# Mutating a minibinder against a Shewanella DUF302 protein

A helical cysteine, with a leucine beside it and charged side chains nearby, marks the binding site on this target, a DUF302 domain-containing protein from Shewanella. Every structure and every change in binding described here is computed, not measured.

Target sequence: MHKFNFGCSVELLTNNIAQVTIEPGVEVTLEMLGEFDEYMSQIFNHDYALLVNKRHSYSYSFEAQLCMASQENLRATAVVFYDDNEAHLPPEFSQRRKVDELNIRLFSGINDGNKTAVNWLEEQLSTEKQLELT

Starting minibinder, 71 residues: SVLSLPYKERVRRAKEELREAVEEYVRENPEVDLEEALTEYIPEFSKRFGVPDKVTRRMIVEEFVKVLAEQ

The binder's second helix lies against target Phe62 and Leu66, while its third crosses the cysteine, Cys67, and reaches target Asp37 and Asp100. Each variant is compared with the parent sequence, meaning the best design so far. All mutations are in the binder.

## Asp53 to Pro

Changing Asp53 to Pro makes predicted binding much stronger. The aspartate, early in the third helix, only grazes target Asp100. Proline rests against target Val99, and the backbone of binder Lys54 gains a hydrogen bond to Asp100. Removing a negative charge near another probably helps, and proline often suits the start of a helix. This variant becomes the parent sequence.

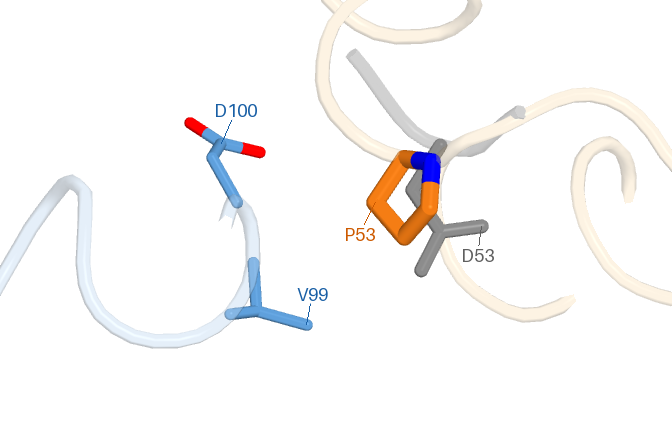
Asp53 to Pro near target Val99 and Asp100, with the old side chain gray, the new one orange and target residues blue. Each close-up shows one of several predicted models, with close polar atoms joined by dashes; the discussion ignores those that don't recur across predictions.

## Arg57 to Lys

With Arg57 mutated to Lys, computed binding goes down. This third-helix arginine forms a salt bridge with target Asp100 and hydrogen bonds to the backbones of target Leu66 and Arg96. Lysine keeps the bridge and the Leu66 bond but loses the other bond and the close packing, so charge alone seems unable to stand in for arginine. The mutation is dropped.

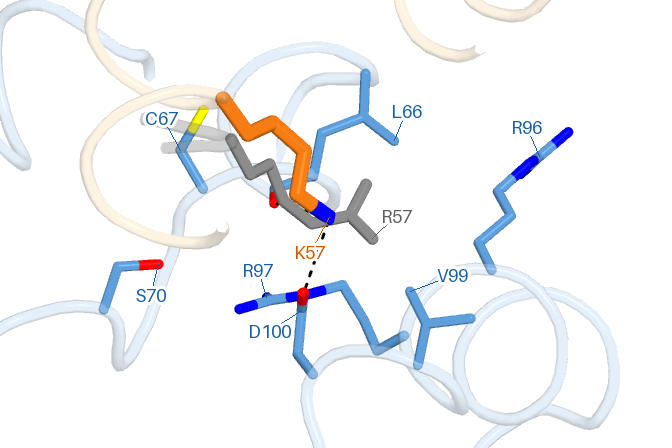
Arg57 to Lys among target Leu66, Cys67, Arg96, Arg97 and Asp100.

## Tyr7 to Lys

Mutating Tyr7 to Lys leaves predicted affinity about the same. From the first helix, tyrosine touches target Glu72 and hydrogen bonds to it. Lysine offers a salt bridge instead, apparently an even trade, and the parent sequence keeps its tyrosine.

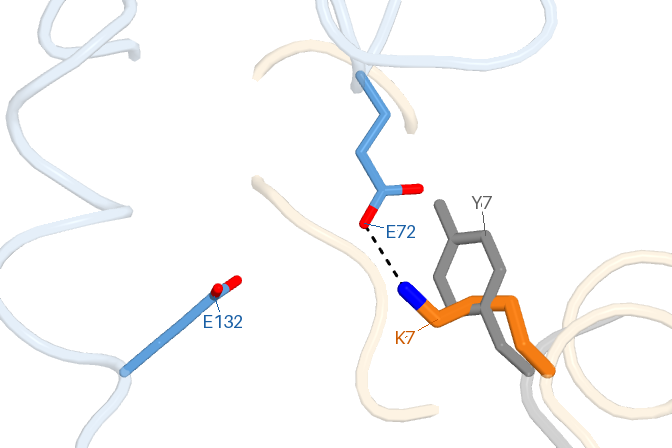
Tyr7 to Lys, with target Glu72 and Glu132.

## Val61 to Ser

Predicted binding is far weaker when Val61 changes to Ser. In the parent sequence, this third-helix valine nestles against target Leu30 and Cys67. The variant cannot be placed reliably on the target, so its contacts are unknown, but a small polar side chain is plausibly a poor cover for this nonpolar patch. Valine stays.

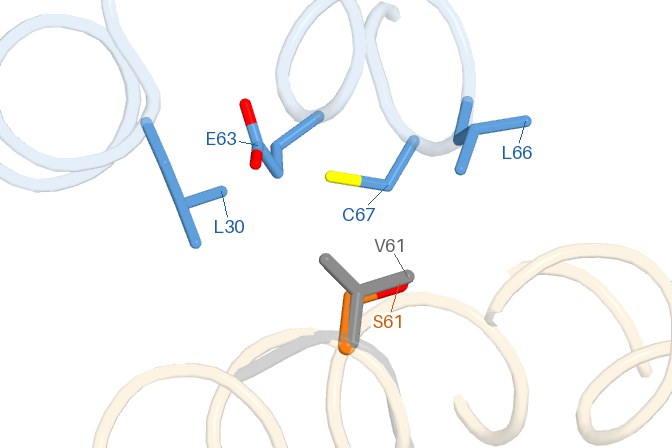
Val61 to Ser, overlaid on the parent's pose, near target Leu30, Glu63, Leu66 and Cys67.

## Glu35 to Leu and Pro52 to Lys

Together, Glu35 to Leu and Pro52 to Lys raise computed binding. On the second helix, Leu35 gives up glutamate's salt bridge to target Arg96 but lies against that residue, Phe62 and Leu66. In the loop before the third helix, Lys52 keeps proline's contact with target Glu72 and adds a salt bridge and a hydrogen bond to its backbone, although it nears the like charge of target Arg75. Either mutation could account for the gain, and both enter the parent sequence.

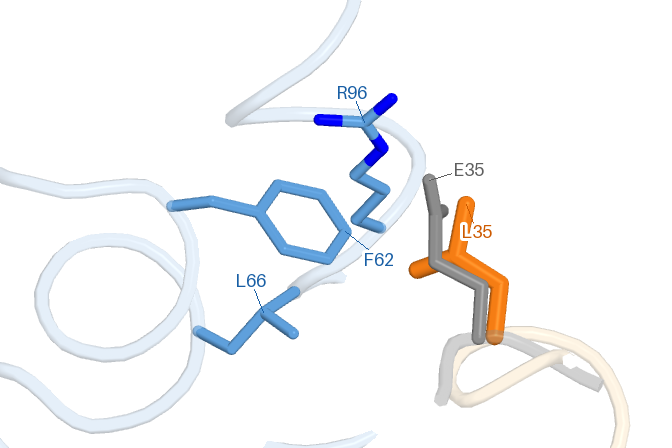
Glu35 to Leu beside target Phe62, Leu66 and Arg96.

## Arg57 to Lys, with Leu35 and Lys52 present

In the updated parent sequence, Arg57 to Lys gives much lower predicted affinity. Lysine again pairs with target Asp100, but this time it keeps the bond to the backbone of target Arg96 and loses the one to Leu66. Binder Leu38 also leaves target Leu66. Arginine's broad guanidinium group may span two backbone sites more easily than lysine's single amine can. The variant is set aside.

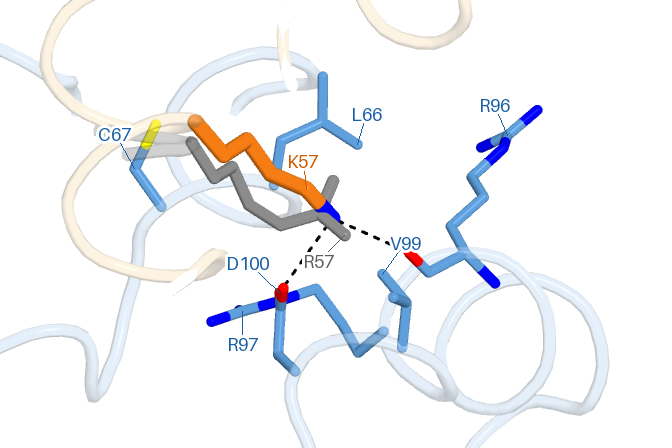
Arg57 to Lys, with target Leu66, Arg96, Arg97 and Asp100.

## Leu35 to Gly and Val61 to Ile

Combining Leu35 to Gly with Val61 to Ile weakens predicted binding. Glycine gives up nearly all of leucine's contact with target Phe62, Leu66 and Arg96, and it tends to destabilize helices. Ile61 still meets target Cys67 but no longer Glu63. The missing leucine is a plausible cause, though the two effects cannot be separated, and neither mutation is kept.

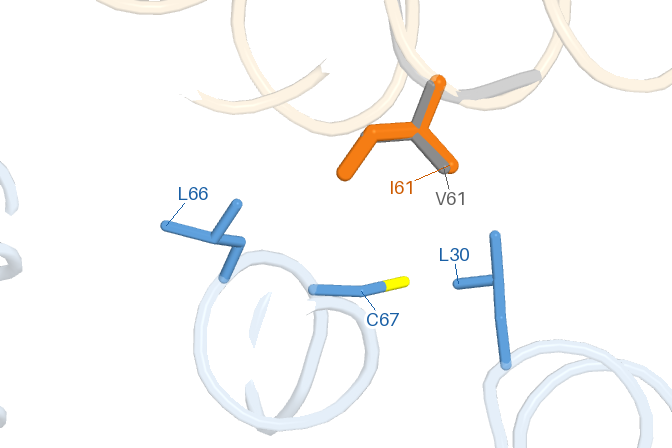
Val61 to Ile near target Leu30, Leu66 and Cys67, with the parent binder overlaid on the new pose.

## Lys54 to Tyr and Arg57 to Tyr

Computed binding falls steeply with Lys54 to Tyr and Arg57 to Tyr. Lys54, on the third helix, hydrogen bonds to the backbones of target Gln71 and Leu74, while its own backbone bonds to target Ser70 and Asp100. Tyr54 engages only target Glu72, and Tyr57 makes broad contact but cannot form the Asp100 salt bridge. The binder shifts, perhaps to accommodate the rings, and its Leu35 leaves target Phe62 and Leu66. The parent sequence stands.

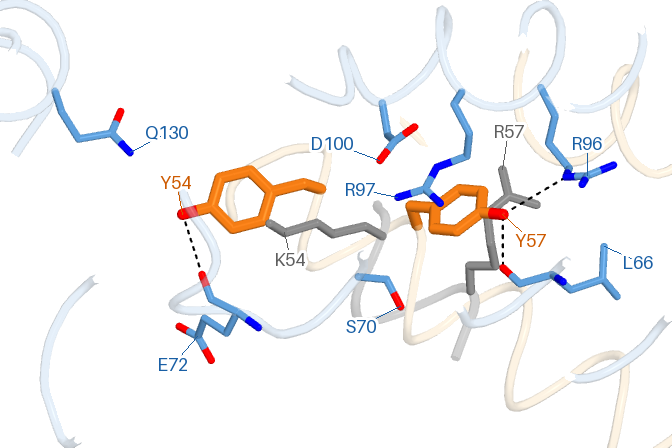
Lys54 to Tyr and Arg57 to Tyr among target Leu66, Ser70, Glu72, Arg96 and Asp100.

## Pro53 to Phe and Arg58 to Leu

Pro53 to Phe paired with Arg58 to Leu leaves predicted binding essentially unchanged. Phenylalanine touches target Val99, as proline does. On the third helix, Leu58 loses arginine's salt bridge to target Asp37 but sits against target Cys67 and Ser70. That bridge may be dispensable, or the mutations may offset each other. Neither is carried forward.

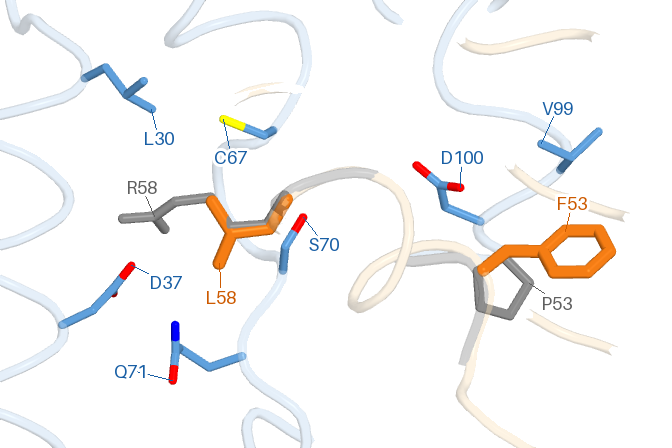
Pro53 to Phe and Arg58 to Leu, with target Asp37, Cys67, Ser70 and Val99.

## Arg57 to Leu and Arg58 to Ile

Predicted affinity is far lower for Arg57 to Leu with Arg58 to Ile. No trustworthy bound arrangement emerges, so the new contacts cannot be described. The two arginines pair with target Asp100 and Asp37, respectively, and purely nonpolar replacements may leave those acids poorly matched. The variant is discarded.

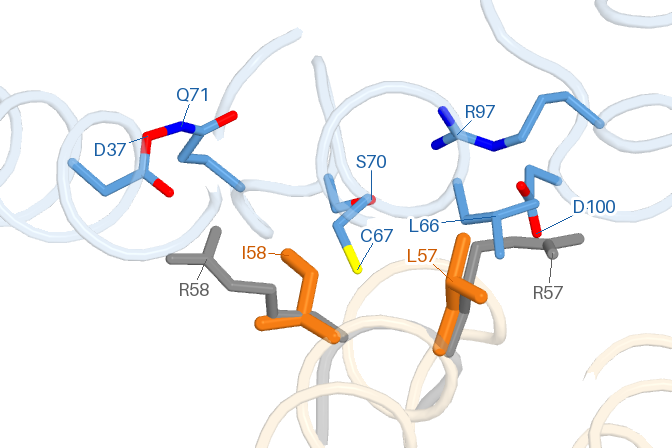
Arg57 to Leu and Arg58 to Ile, overlaid on the parent's pose, near target Asp37, Cys67 and Asp100.

## Lys52 to Trp and Val61 to Thr

Mutating Lys52 to Trp and Val61 to Thr sends computed binding sharply down. Tryptophan loses all of lysine's interactions with target Glu72 and lies against target Lys129, Gln130 and Leu131 instead. Threonine preserves valine's contacts with target Glu63 and Cys67, but has a hydroxyl in place of a methyl group. Both the lost charge pair and the added polarity could be costly, and neither mutation is retained.

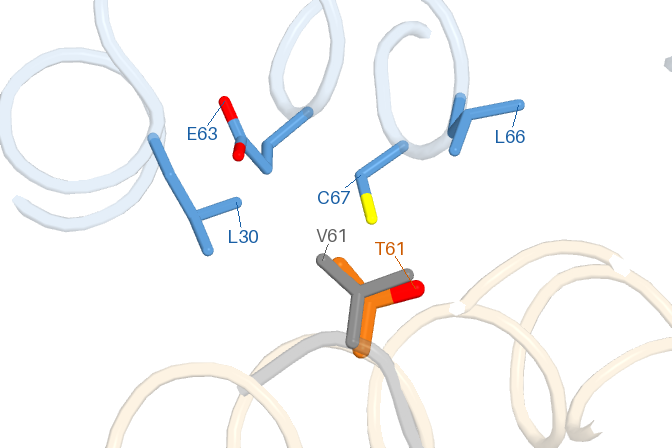
Val61 to Thr beside target Leu30, Glu63, Leu66 and Cys67.

## Lys54 to Tyr and Arg57 to Ala

The variant carrying Lys54 to Tyr and Arg57 to Ala has much weaker predicted binding. Tyr54 stays against target Ser70, Asp100 and Leu102 but lacks lysine's bonds to the Gln71 and Leu74 backbones. Alanine scarcely reaches target Leu66 and Asp100. Losing polar side-chain interactions at both positions probably outweighs a new hydrogen bond from binder Thr39 to target Arg96. The parent sequence is unchanged.

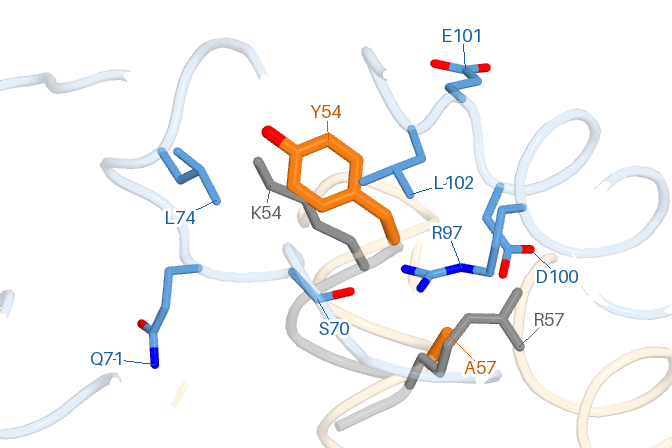
Lys54 to Tyr and Arg57 to Ala among target Ser70, Gln71, Leu74, Asp100 and Leu102.

## Val51 to Ile and Arg57 to Thr

With Val51 to Ile and Arg57 to Thr, predicted affinity is higher. Loop position 51 makes no lasting target contact with either side chain. Threonine replaces arginine's whole network with a hydrogen bond to target Asp100. Elsewhere, binder Ile42, Arg58 and Val61 gain contacts with target Val99, Ser70 and Leu66, respectively.

A short polar residue may let the helices settle while still satisfying Asp100, or isoleucine may improve the binder's internal packing. Neither mutation is tested alone, and both join the parent sequence.

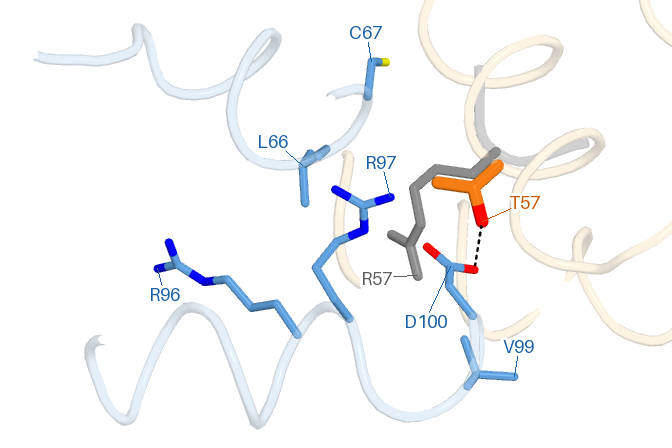
Arg57 to Thr near target Leu66, Arg96, Val99 and Asp100.

## Lys52 to His and Val55 to Ile

Lys52 to His plus Val55 to Ile lowers computed binding. Histidine touches target Glu101, giving up lysine's salt bridge and hydrogen bond to target Glu72. On the third helix, Ile55 keeps valine's contact with Glu72 and adds target Gln71. The extra contact may be too little to repay the lost charge pair, as histidine is mostly neutral. Both mutations are dropped.

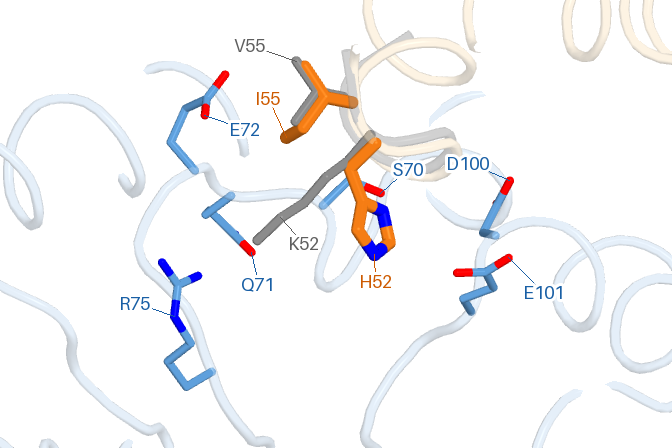
Lys52 to His and Val55 to Ile, with target Gln71, Glu72 and Glu101.

## Pro53 to Tyr and Val55 to Thr

Predicted binding becomes much weaker with Pro53 to Tyr and Val55 to Thr. Tyrosine still meets target Val99, and threonine adds a hydrogen bond to target Glu72, so their own contacts do not explain the drop. The cost may be indirect, since binder Ile42 leaves Val99 and binder Lys52 loses its packing and hydrogen bond with Glu72. The parent sequence is kept.

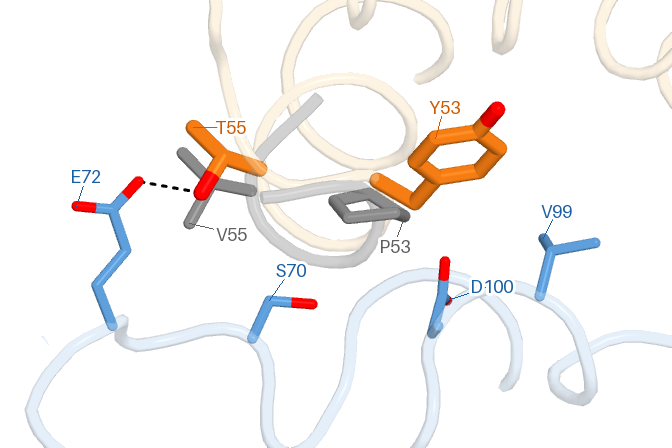
Pro53 to Tyr and Val55 to Thr near target Ser70, Glu72, Val99 and Asp100.

## Pro53 to Ala

Changing Pro53 to Ala holds computed binding about level. Alanine takes over the contact with target Val99, which suggests that the earlier gain at this position owes more to replacing aspartate than to proline's ring. Proline remains in the parent sequence.

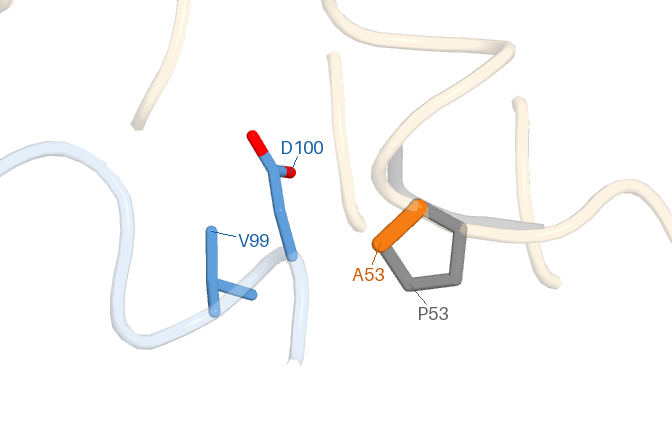
Pro53 to Ala beside target Val99 and Asp100.

## Pro53 to Ala and Lys54 to Tyr

When Pro53 to Ala comes with Lys54 to Tyr, predicted affinity is lower. Alanine again touches target Val99. Tyrosine loses lysine's bonds to the backbones of target Gln71 and Leu74, and binder Lys52 disengages from target Glu72. Because the alanine alone makes little difference, tyrosine is the likely cause. This variant is not adopted.

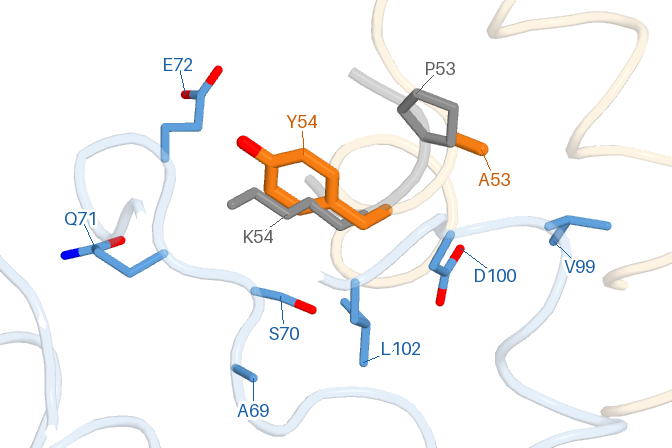
Pro53 to Ala and Lys54 to Tyr among target Ser70, Gln71, Glu72, Val99 and Asp100.

## The resulting design

The best design carries Glu35 to Leu, Val51 to Ile, Pro52 to Lys, Asp53 to Pro and Arg57 to Thr. Its predicted binding is much stronger than the starting design's, and its interface is modelled with confidence.

Final sequence: SVLSLPYKERVRRAKEELREAVEEYVRENPEVDLLEALTEYIPEFSKRFGIKPKVTTRMIVEEFVKVLAEQ

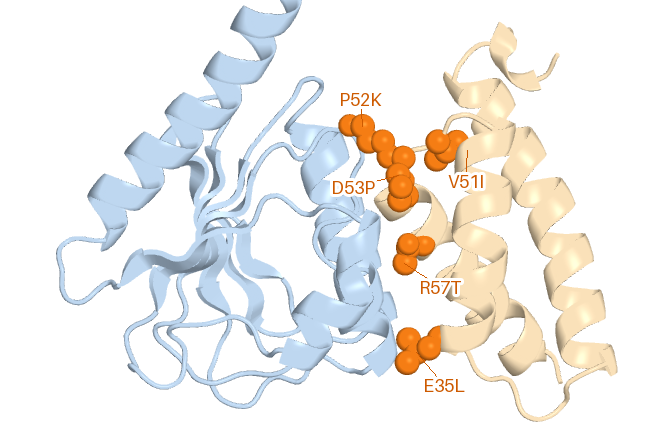
The whole final complex, with the target pale blue, the binder pale orange and side chains that differ from the start as orange spheres.

## What this target wants from a binder

The predictions favor nonpolar side chains over target Phe62, Leu66 and Cys67, supplied here by binder Leu34, Leu35, Leu38 and Val61. Facing target Val99, they prefer an uncharged residue at binder position 53, where proline and alanine serve about equally.

Around these contacts, they favor specific polar partners: binder Lys52 for target Glu72, and binder Lys54 for the backbones of target Gln71 and Leu74. Binder position 57 does best as threonine bonded to target Asp100, at least alongside binder Ile51, and arginine there outperforms lysine. Binder Arg58 pairs with target Asp37, though leucine is tolerated in one combination.

The predictions argue against aspartate at binder position 53, tyrosine at 54, lysine at 57 and serine at 61. Less certainly, because the evidence comes from paired mutations, they also discourage glycine at 35, replacing Lys52, and making 57 and 58 nonpolar together.